# Side-chain changes in an antibody Fv against a RimJ/RimL acetyltransferase

The target is a RimJ/RimL family protein N-acetyltransferase from Arachidicoccus, or possibly one domain of it. The site spans helices, strands and loops, mixing hydrophobic and charged residues. All structures and outcomes here are unverified predictions, computed rather than measured.

Target: MAASIPFILVPFGQGDYADFRLLTQSDRVMEMITGSALSEAESKVHFEKVLQQNSIAPGFGNFKIINEQNQEFIGLAKLVLETADDKEVEIGFMLTESYQGKGIATEATRRLLETAGAQKTLTRVKAILDPQNKASRKILVGAGFVSEFVGEIDGLPGEVMSLLL

Starting Fv: VH: QVQLVQSGAEVKKPGSSVKVSCKASGGTFGRSYVSWVRQAPGQGLEWMGGINFLYGKTNYAQKFQGRVTITADESTSTAYMELSSLRSEDTAVYYCARKLGHFFESFFWGQGTLVTVSS VL: DIQMTQSPSSLSASVGDRVTITCRASQSVLSILNWYQQKPGKAPKLLIYAASSLQSGVPSRFSGSGSGTDFTLTISSLQPEDFATYYCQQTLSTPLTFGQGTKVEIK

The predicted pose of the binder on its target:
């Protein structure tokens, strides 16, 4: 398998809940995140946060990953600031099951890291994940992230990984 | 619409036990950690213990070790905290609080349950 | 156990004032620290998670900073609804300890 599927990153907008729900309704997608699919009510709460994070700065927030050839929804990639002048940014991704294992999250990570590297105020990128999420962890290690902490975070298995810019 | 709903207030005698429930309404516990936190009248917040729903493992603050038992029922999305050998200084509001995973910031608190211990 | 020490234990301030509350951990908690607001008779409300991340629906006048052992909650322009008690909590390591609280009162 040599070529990645061509895709674009498009910010989530108010009309995109149905795409977001494709992720949160899936036990398989949510297994290493929440353990199981979210209820409709919980999914809507998180979608509101997804939209809020897009208002901080251009080029940052939560993005749809869209198959460029057929316009199919692939998943979510995030590059989230809490304020426009933050020194750190959080990266993350979730793909629908059919698009996993195809190099898409790896390439999305590379593009988001280019965006982060171009922002003069940023010095670090971080990710927080379950250490047993081996697929995500492998992508982050391959991108040059190092582990800062492994243990319990908020009482749950957690790992903080980071990359200096 | 997602809420943690706790059982009602209780009045207990010294030496007895109380069991407080905390049910997720409109959501699920999933990969959650549920904490139990109490607050005596006029006092600060005190963490008592918690349970990791992923592995069913509990942690207890040393002060409560041997008196508190925290359990969960995944089928009903309910966590329980039982405190035994009650004393008057256990009079407090007891809260449950939930954190769900690390990708989404999903922090919810129950409304609190007043437990009064008096003779 | 990681002890969390808040300062001050209480303060008086006027509407419009800048308020700063500090929290010190007895050992590093990285940035795994929350700030809560609590009004009488109500459950605590999360304001800030991960030291500096603003919870959804919390006004932008609230901000958090710090890492390691020293953390700060700032209210840039105090409003009437901000008179409450504020708590920090570390969640890196059980027991998930709280600071003793800081009561913010109207002057």
């Amino acid at each position: 398998m040599a070529a990645s599927i061509p895709f674009i990153l498009v910010p989530f907008g108010q009309g995109d809940y149905a795409d977001f729900r494709l992720l949160t309704q899936s036990d398989r997608v949510m297994e290493m995140i929440t353990g199981s699919a979210l209820s409709e009510a919980e999914s809507k709460v998180h979608f509101e946060k997804v939209l809020q994070q897009n208002s901080i700065a251009p080029g940052f927030g939560n993005f749809k990953i869209i198959n460029e050839q057929n316009q199919e929804f692939i998943g979510l990639a995030k590059l989230v600031l809490e304020t426009a002048d933050d020194k750190e940014v959080e990266i993350g991704f979730m793909l629908t099951e059919s698009y996993q294992g195809k190099g898409i999250a790896t390439e999305a990570t590379r593009r988001l890291l280019e965006t982060a590297g171009a922002q003069k105020t940023l010095t670090r990128v971080k990710a927080i994940l379950d250490p047993q999420n081996k697929a995500s962890r492998k992508i982050l290690v391959g991108a040059g992230f190092v582990s800062e902490f492994v243990g319990e975070i908020d009482g749950l298995p957690g790992e903080v990984m980071s990359l200096l810019l | 619409q997602v809420q943690l709903v706790q059982s009602g207030a209780e009045v207990k005698k010294p030496g007895s036990s109380v069991k407080v429930s905390c049910k997720a309404s409109g959501g699920t516990f999933g990969r959650s950690y549920v904490s139990w936190v109490r607050q005596a009248p006029g006092q600060g917040l005190e963490w008592m213990g918690g349970i990791n729903f992923l592995y069913g493992k509990t942690n207890y603050a040393q002060k409560f070790q041997g008196r508190v038992t925290i359990t969960a029922d995944e089928s009903t999305s309910t966590a329980y905290m039982e405190l035994s050998s009650l004393r008057s200084e256990d009079t407090a509001v007891y809260y449950c609080a939930r954190k769900l995973g690390h990708f989404f910031e999903s922090f919810f608190w129950g409304q609190g349950t007043l437990v009064t211990v008096s003779s | 156990d990681i002890q969390m020490t808040q300062s001050p234990s209480s303060l008086s301030a006027s509407v419009g004032d800048r308020v700063t509350i500090t929290c010190r951990a007895s050992q590093s908690v990285l940035s795994i620290l929350n700030w809560y607001q609590q009004k009488p008779g109500k459950a605590p409300k999360l304001l800030i998670y991960a030291a500096s991340s603003l919870q959804s629906g919390v006004p932008s006048r609230f901000s958090g900073s710090g890492s390691g052992t020293d953390f700060t909650l700032t209210i840039s322009s105090l409003q009437p609804e901000d008179f409450a008690t504020y708590y920090c909590q570390q969640t890196l390591s059980t027991p998930l300890t709280f600071g003793q609280g800081t009561k913010v009162e109207i002057k």

Binder residues carry H: (heavy chain) or L: (light chain); target residues have no prefix. Numbering is sequential along each chain. The starting Fv is the first lead.

## 1. H:F103L + L:L92T

H:F103, in CDR-H3, lies against I33, L76, K78 and G92 to M94, while L:L92, in CDR-L3, touches F149. The changes are predicted to render the binder far less sticky, and both are dropped.

No reliable complex emerges. Both shrink hydrophobic side chains, so either could weaken packing.

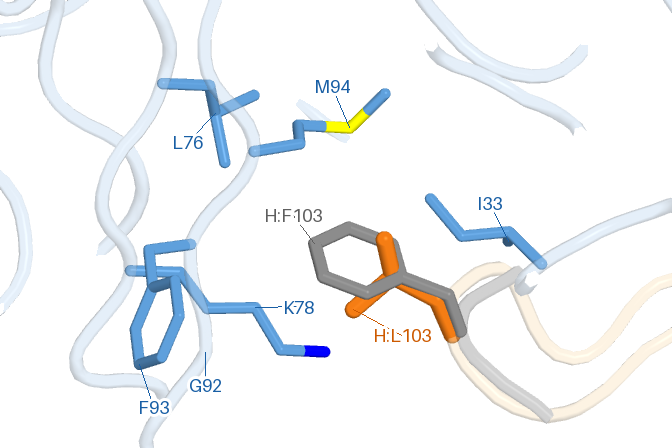
H:F103L near I33, L76, K78 and G92 to M94, with the old side chain gray, the new one orange and target residues blue. Dashes in these pictures mark polar contacts in a single prediction; only those that persist from model to model count as bonds in the text.

## 2. H:L100S

H:L100, in CDR-H3, rests on T34. Serine probably leaves the binder holding about as tightly, and the current lead stays.

H:S100 only grazes L156, which suggests that the T34 contact contributes little.

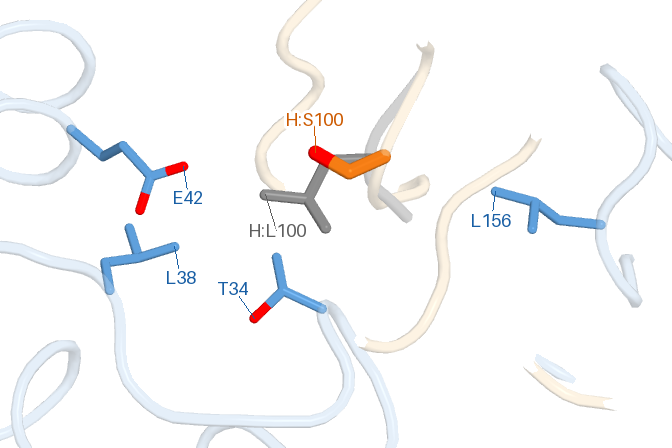
H:L100S with T34, L38, E42 and L156.

## 3. L:L92M

L:L92 contacts F149. Methionine is predicted to enhance affinity and is carried forward.

L:M92 keeps that contact, L:I32 joins it, and L:N34 gains a hydrogen bond to D154, although L:Y49 loses its bond to K49. The flexible side chain may settle better against the aromatic ring.

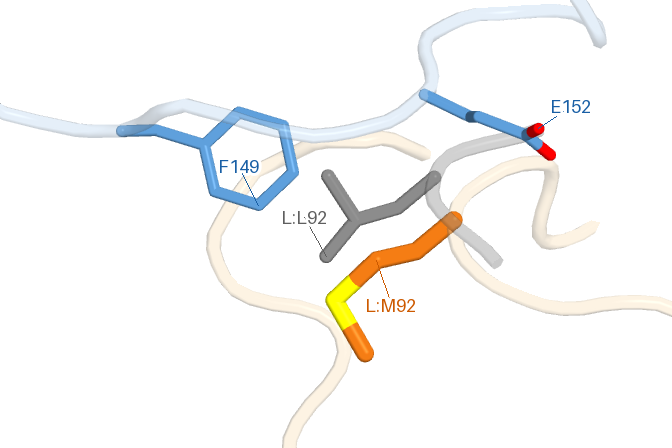
L:L92M with F149 and E152.

## 4. H:L54I + L:T91S + L:T94S

H:L54 (CDR-H2) and L:T94 (CDR-L3) have no consistent partner in the current lead. L:T91 hydrogen-bonds to D154 through backbone and side chain. With these changes the complex is expected to form more readily, and all three are kept.

H:I54 reaches P157, L:S91 preserves the D154 bonds, and L:S94 stays free. The added hydrophobic packing may help, but no change is tested alone.

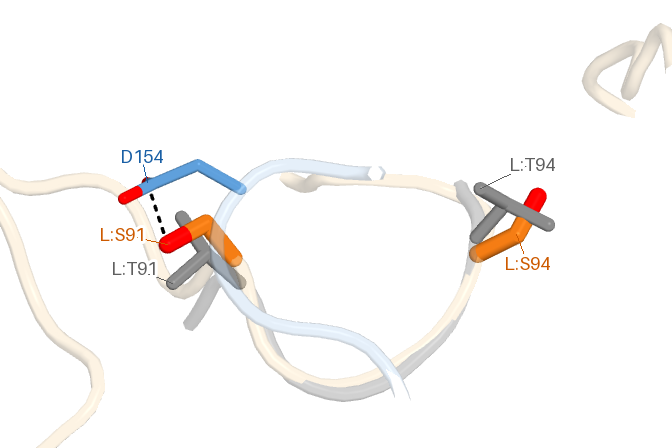
L:T91S + L:T94S with D154.

## 5. H:H102F + L:S91Y

H:H102, in CDR-H3, sits among I128, I153, L156 and G158 and hydrogen-bonds to the P157 backbone. L:S91 holds D154. The modelled variant is a much weaker binder and is discarded.

Both new rings make contact, but the P157 bond disappears, as do the side-chain bonds from positions L:91 and L:34 to D154. Packing apparently cannot replace these polar contacts.

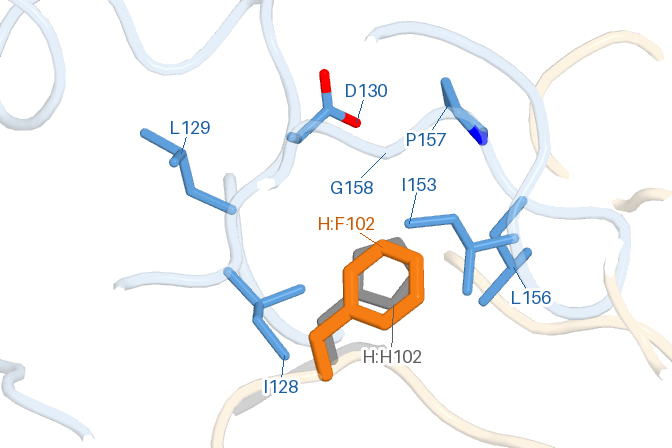
H:H102F with I128 to D130, I153 and L156 to G158.

## 6. H:Y33W + L:L54F

H:Y33, in CDR-H1, covers D154 to L156. The backbone of L:L54, in CDR-L2, bonds to K49 and E82. The variant underperforms the current lead in predicted binding and is set aside.

These contacts persist, and L:F54 adds packing against E82 and T83, so the contacts do not explain the decline.

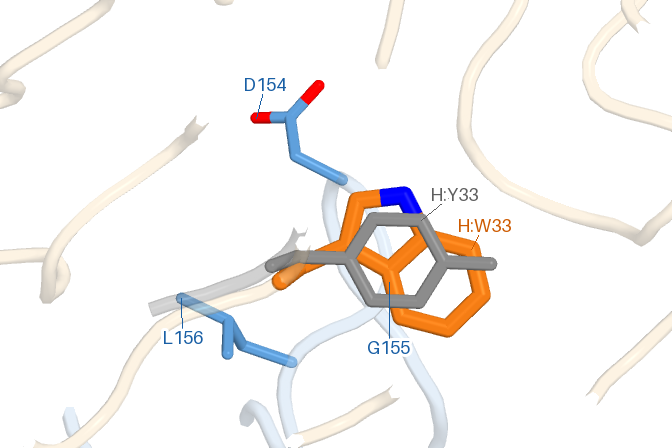
H:Y33W with D154, G155 and L156.

## 7. H:E105P + L:L30R

H:E105, in CDR-H3, places its negative charge near D154. L:L30, in CDR-L1, touches F149. The pair is predicted to make the binder stickier and enters the current lead.

H:P105 removes the like-charge pairing, and the neighbouring H:F103 and H:F104 gain backbone bonds to K78 and H46. L:R30 retains F149 and forms a salt bridge with E148, despite lying near R124. Better charge matching at either position could explain the gain.

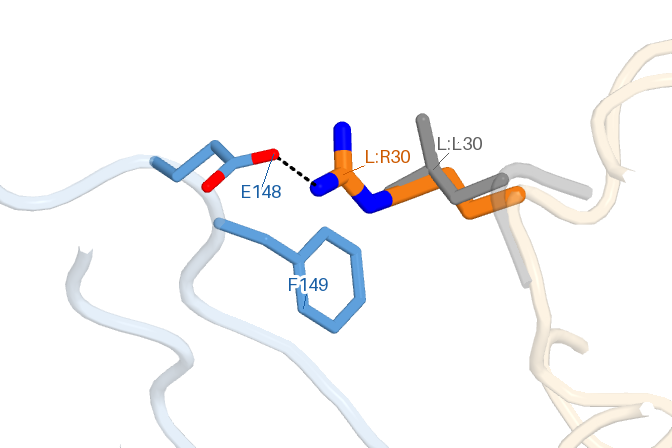
L:L30R with E148 and F149.

## 8. H:H102W + H:F104M + L:S52N

H:H102 bonds to P157. H:F104 packs against F20, H46 and M94, with a backbone bond to H46. L:S52 brushes E82. The variant probably binds far less tightly and is not kept.

H:W102 spreads further but loses the P157 bond, H:M104 loses M94 and the H46 bond, and L:N52 remains peripheral. The CDR-H3 changes are the likelier causes.

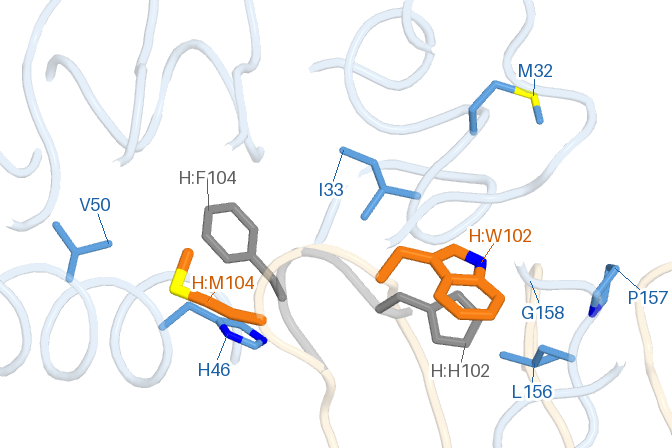
H:H102W + H:F104M with M32, I33, H46, V50 and L156 to G158.

## 9. H:Y55H + H:P105D + H:S106K

H:Y55 skims Q132 and P157. In CDR-H3, H:P105 grazes H46 and H:S106 hydrogen-bonds to it. The combination sharply reduces predicted affinity and is dropped.

H:H55 has no stable partner, and H:D105 pairs with K49 but approaches the acidic E82. H:K106 lies against H46 and K49, while both hydrogen bonds to H46 vanish, a plausible cost.

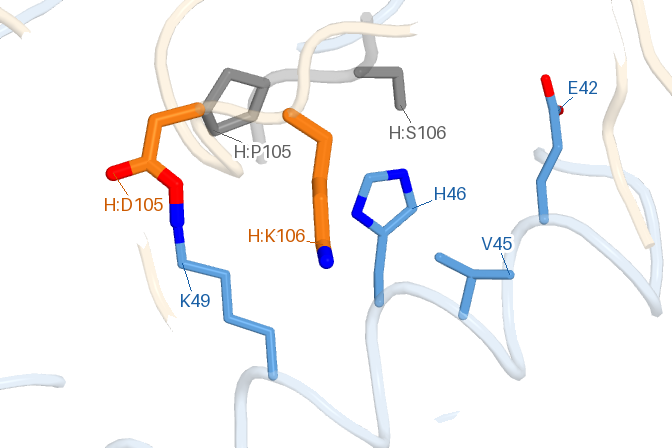
H:P105D + H:S106K with E42, V45, H46 and K49.

## 10. H:K99M + L:S91E

H:K99, in CDR-H3, forms a salt bridge with D154, which L:S91 also holds. The complex is expected to form far less readily, so the current lead stands.

The model finds no dependable binding mode. Removing a positive charge and adding a negative one beside D154 could both contribute.

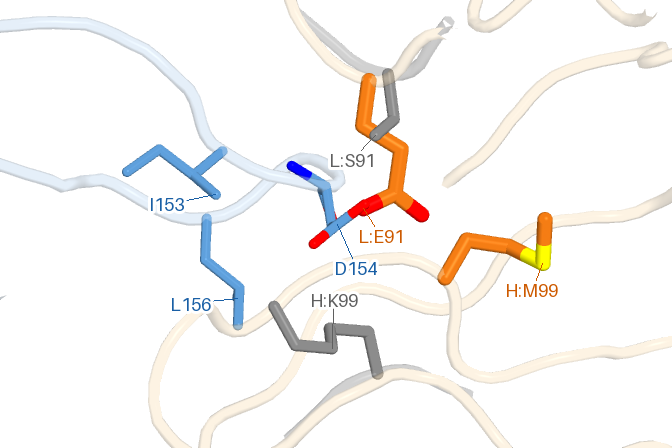
H:K99M + L:S91E, laid onto the earlier design's pose, with I153, D154 and L156.

## 11. H:S106K

H:S106 hydrogen-bonds to H46. With lysine alone, the variant is a much weaker binder in the model and is discarded.

Its placement is uncertain. A long, charged side chain probably fits poorly beside H46, and this change could suffice to explain step 9.

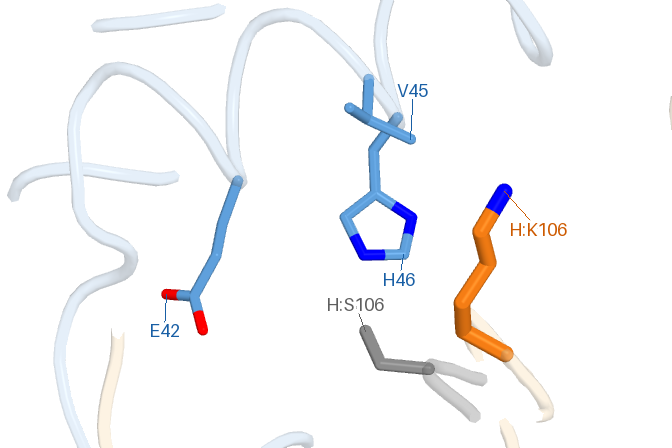
H:S106K with E42, V45 and H46.

## 12. H:H102W + H:F103W + L:N34K

H:H102 bonds to P157, H:F103 to K78, and L:N34, in CDR-L1, to D154. Predicted binding falls below that of the current lead, which is retained.

Both tryptophans pack well but lose those hydrogen bonds, while L:K34 forms a salt bridge with D154. That bridge may be why the decline is milder than in step 8, though other changes differ too.

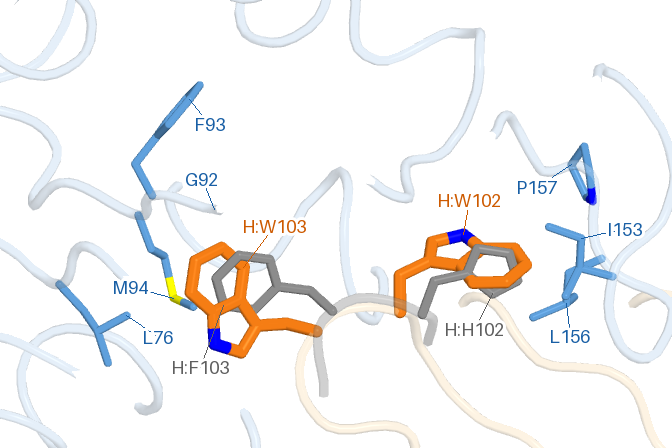
H:H102W + H:F103W with L76, G92 to M94, I153, L156 and P157.

## 13. H:R31K + H:F103W + L:S94T

H:R31, in CDR-H1, contacts T34 and G35 and forms a salt bridge with D130. H:F103 lies on the strands around K78, and L:S94 brushes E152. The changes are predicted to leave the binder far less sticky, and none is kept.

H:K31 loses the D130 bridge, H:W103 adds I33 but again lacks the K78 bond, and L:T94 stays marginal. H:F104 also loses its H46 bond. Lysine may be too short to replace arginine here.

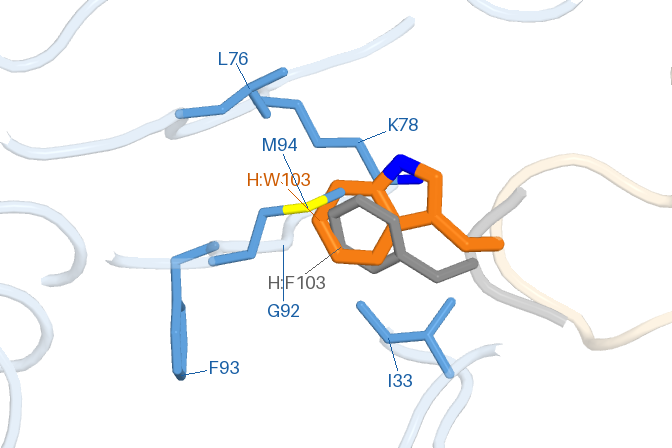
H:F103W with I33, L76, K78 and G92 to M94.

## 14. L:S91E

L:S91 hydrogen-bonds to D154. Glutamate alone probably leaves the binder holding far less tightly, and is dropped.

No convincing complex is found. Like tyrosine, glutamate is larger than the tolerated serine and threonine, and it likely repels D154 too. It could account for step 10 without H:K99M.

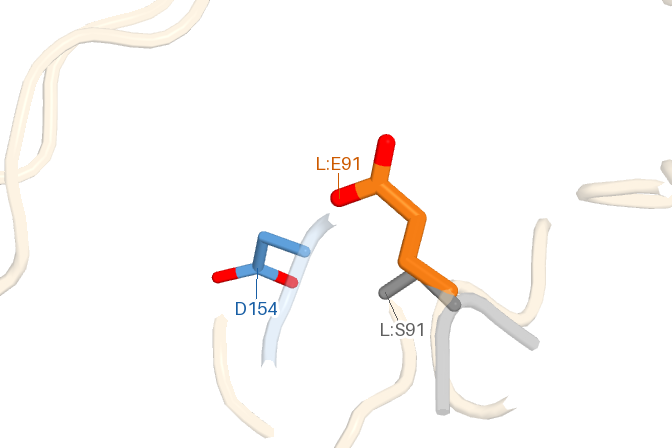
L:S91E with D154.

## 15. H:T28L + H:R31A + H:K99H

H:T28, in CDR-H1, grazes S36, while H:R31 and H:K99 pair with D130 and D154. The combination is strongly affinity-reducing in the prediction and is not adopted.

The binder has no well-defined position. Removing the cationic partners of both aspartates is a likely cause, although the changes are not separated.

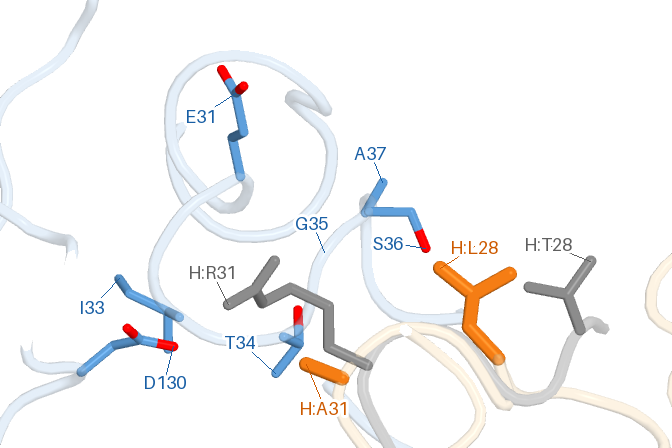
H:T28L + H:R31A, laid onto the earlier design's pose, with E31, I33 to A37 and D130.

## The final design and what the target wants

The best design comes from step 7 and carries H:L54I + H:E105P + L:L30R + L:T91S + L:L92M + L:T94S. Its interface is confidently modelled, and its predicted binding is far better than the starting Fv's.

Final Fv: VH: QVQLVQSGAEVKKPGSSVKVSCKASGGTFGRSYVSWVRQAPGQGLEWMGGINFIYGKTNYAQKFQGRVTITADESTSTAYMELSSLRSEDTAVYYCARKLGHFFPSFFWGQGTLVTVSS VL: DIQMTQSPSSLSASVGDRVTITCRASQSVRSILNWYQQKPGKAPKLLIYAASSLQSGVPSRFSGSGSGTDFTLTISSLQPEDFATYYCQQSMSSPLTFGQGTKVEIK

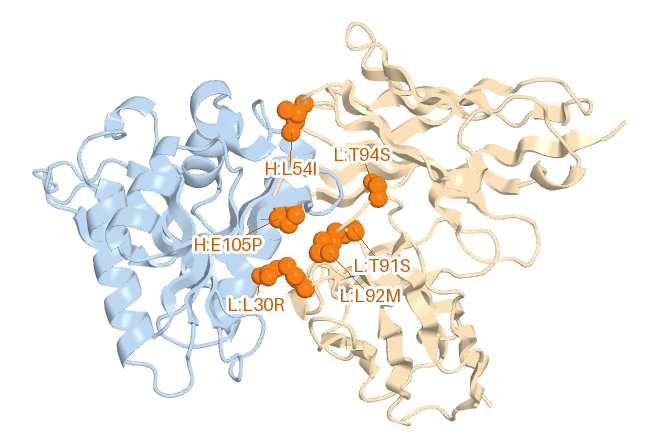
The final complex, with the target pale blue, the binder pale orange and side chains that differ from the start as orange spheres.

The predictions favor surrounding D154 with compatible partners: lysine at H:99, a small hydroxyl side chain at L:91 and a hydrogen-bond donor at L:34. They also favor arginines at H:31 and L:30, facing D130 and E148.

In CDR-H3, the preferred pattern is histidine at H:102 for the P157 backbone, phenylalanines at H:103 and H:104 for the hydrophobic surface around M94, proline at H:105 and serine at H:106 for H46. Methionine at L:92 suits F149, isoleucine at H:54 covers P157, and H:100 tolerates serine. Many of these preferences rest on combined changes.

The predictions disfavor acidic side chains near D154, lysine at H:106, and larger rings that add packing at the cost of hydrogen bonds.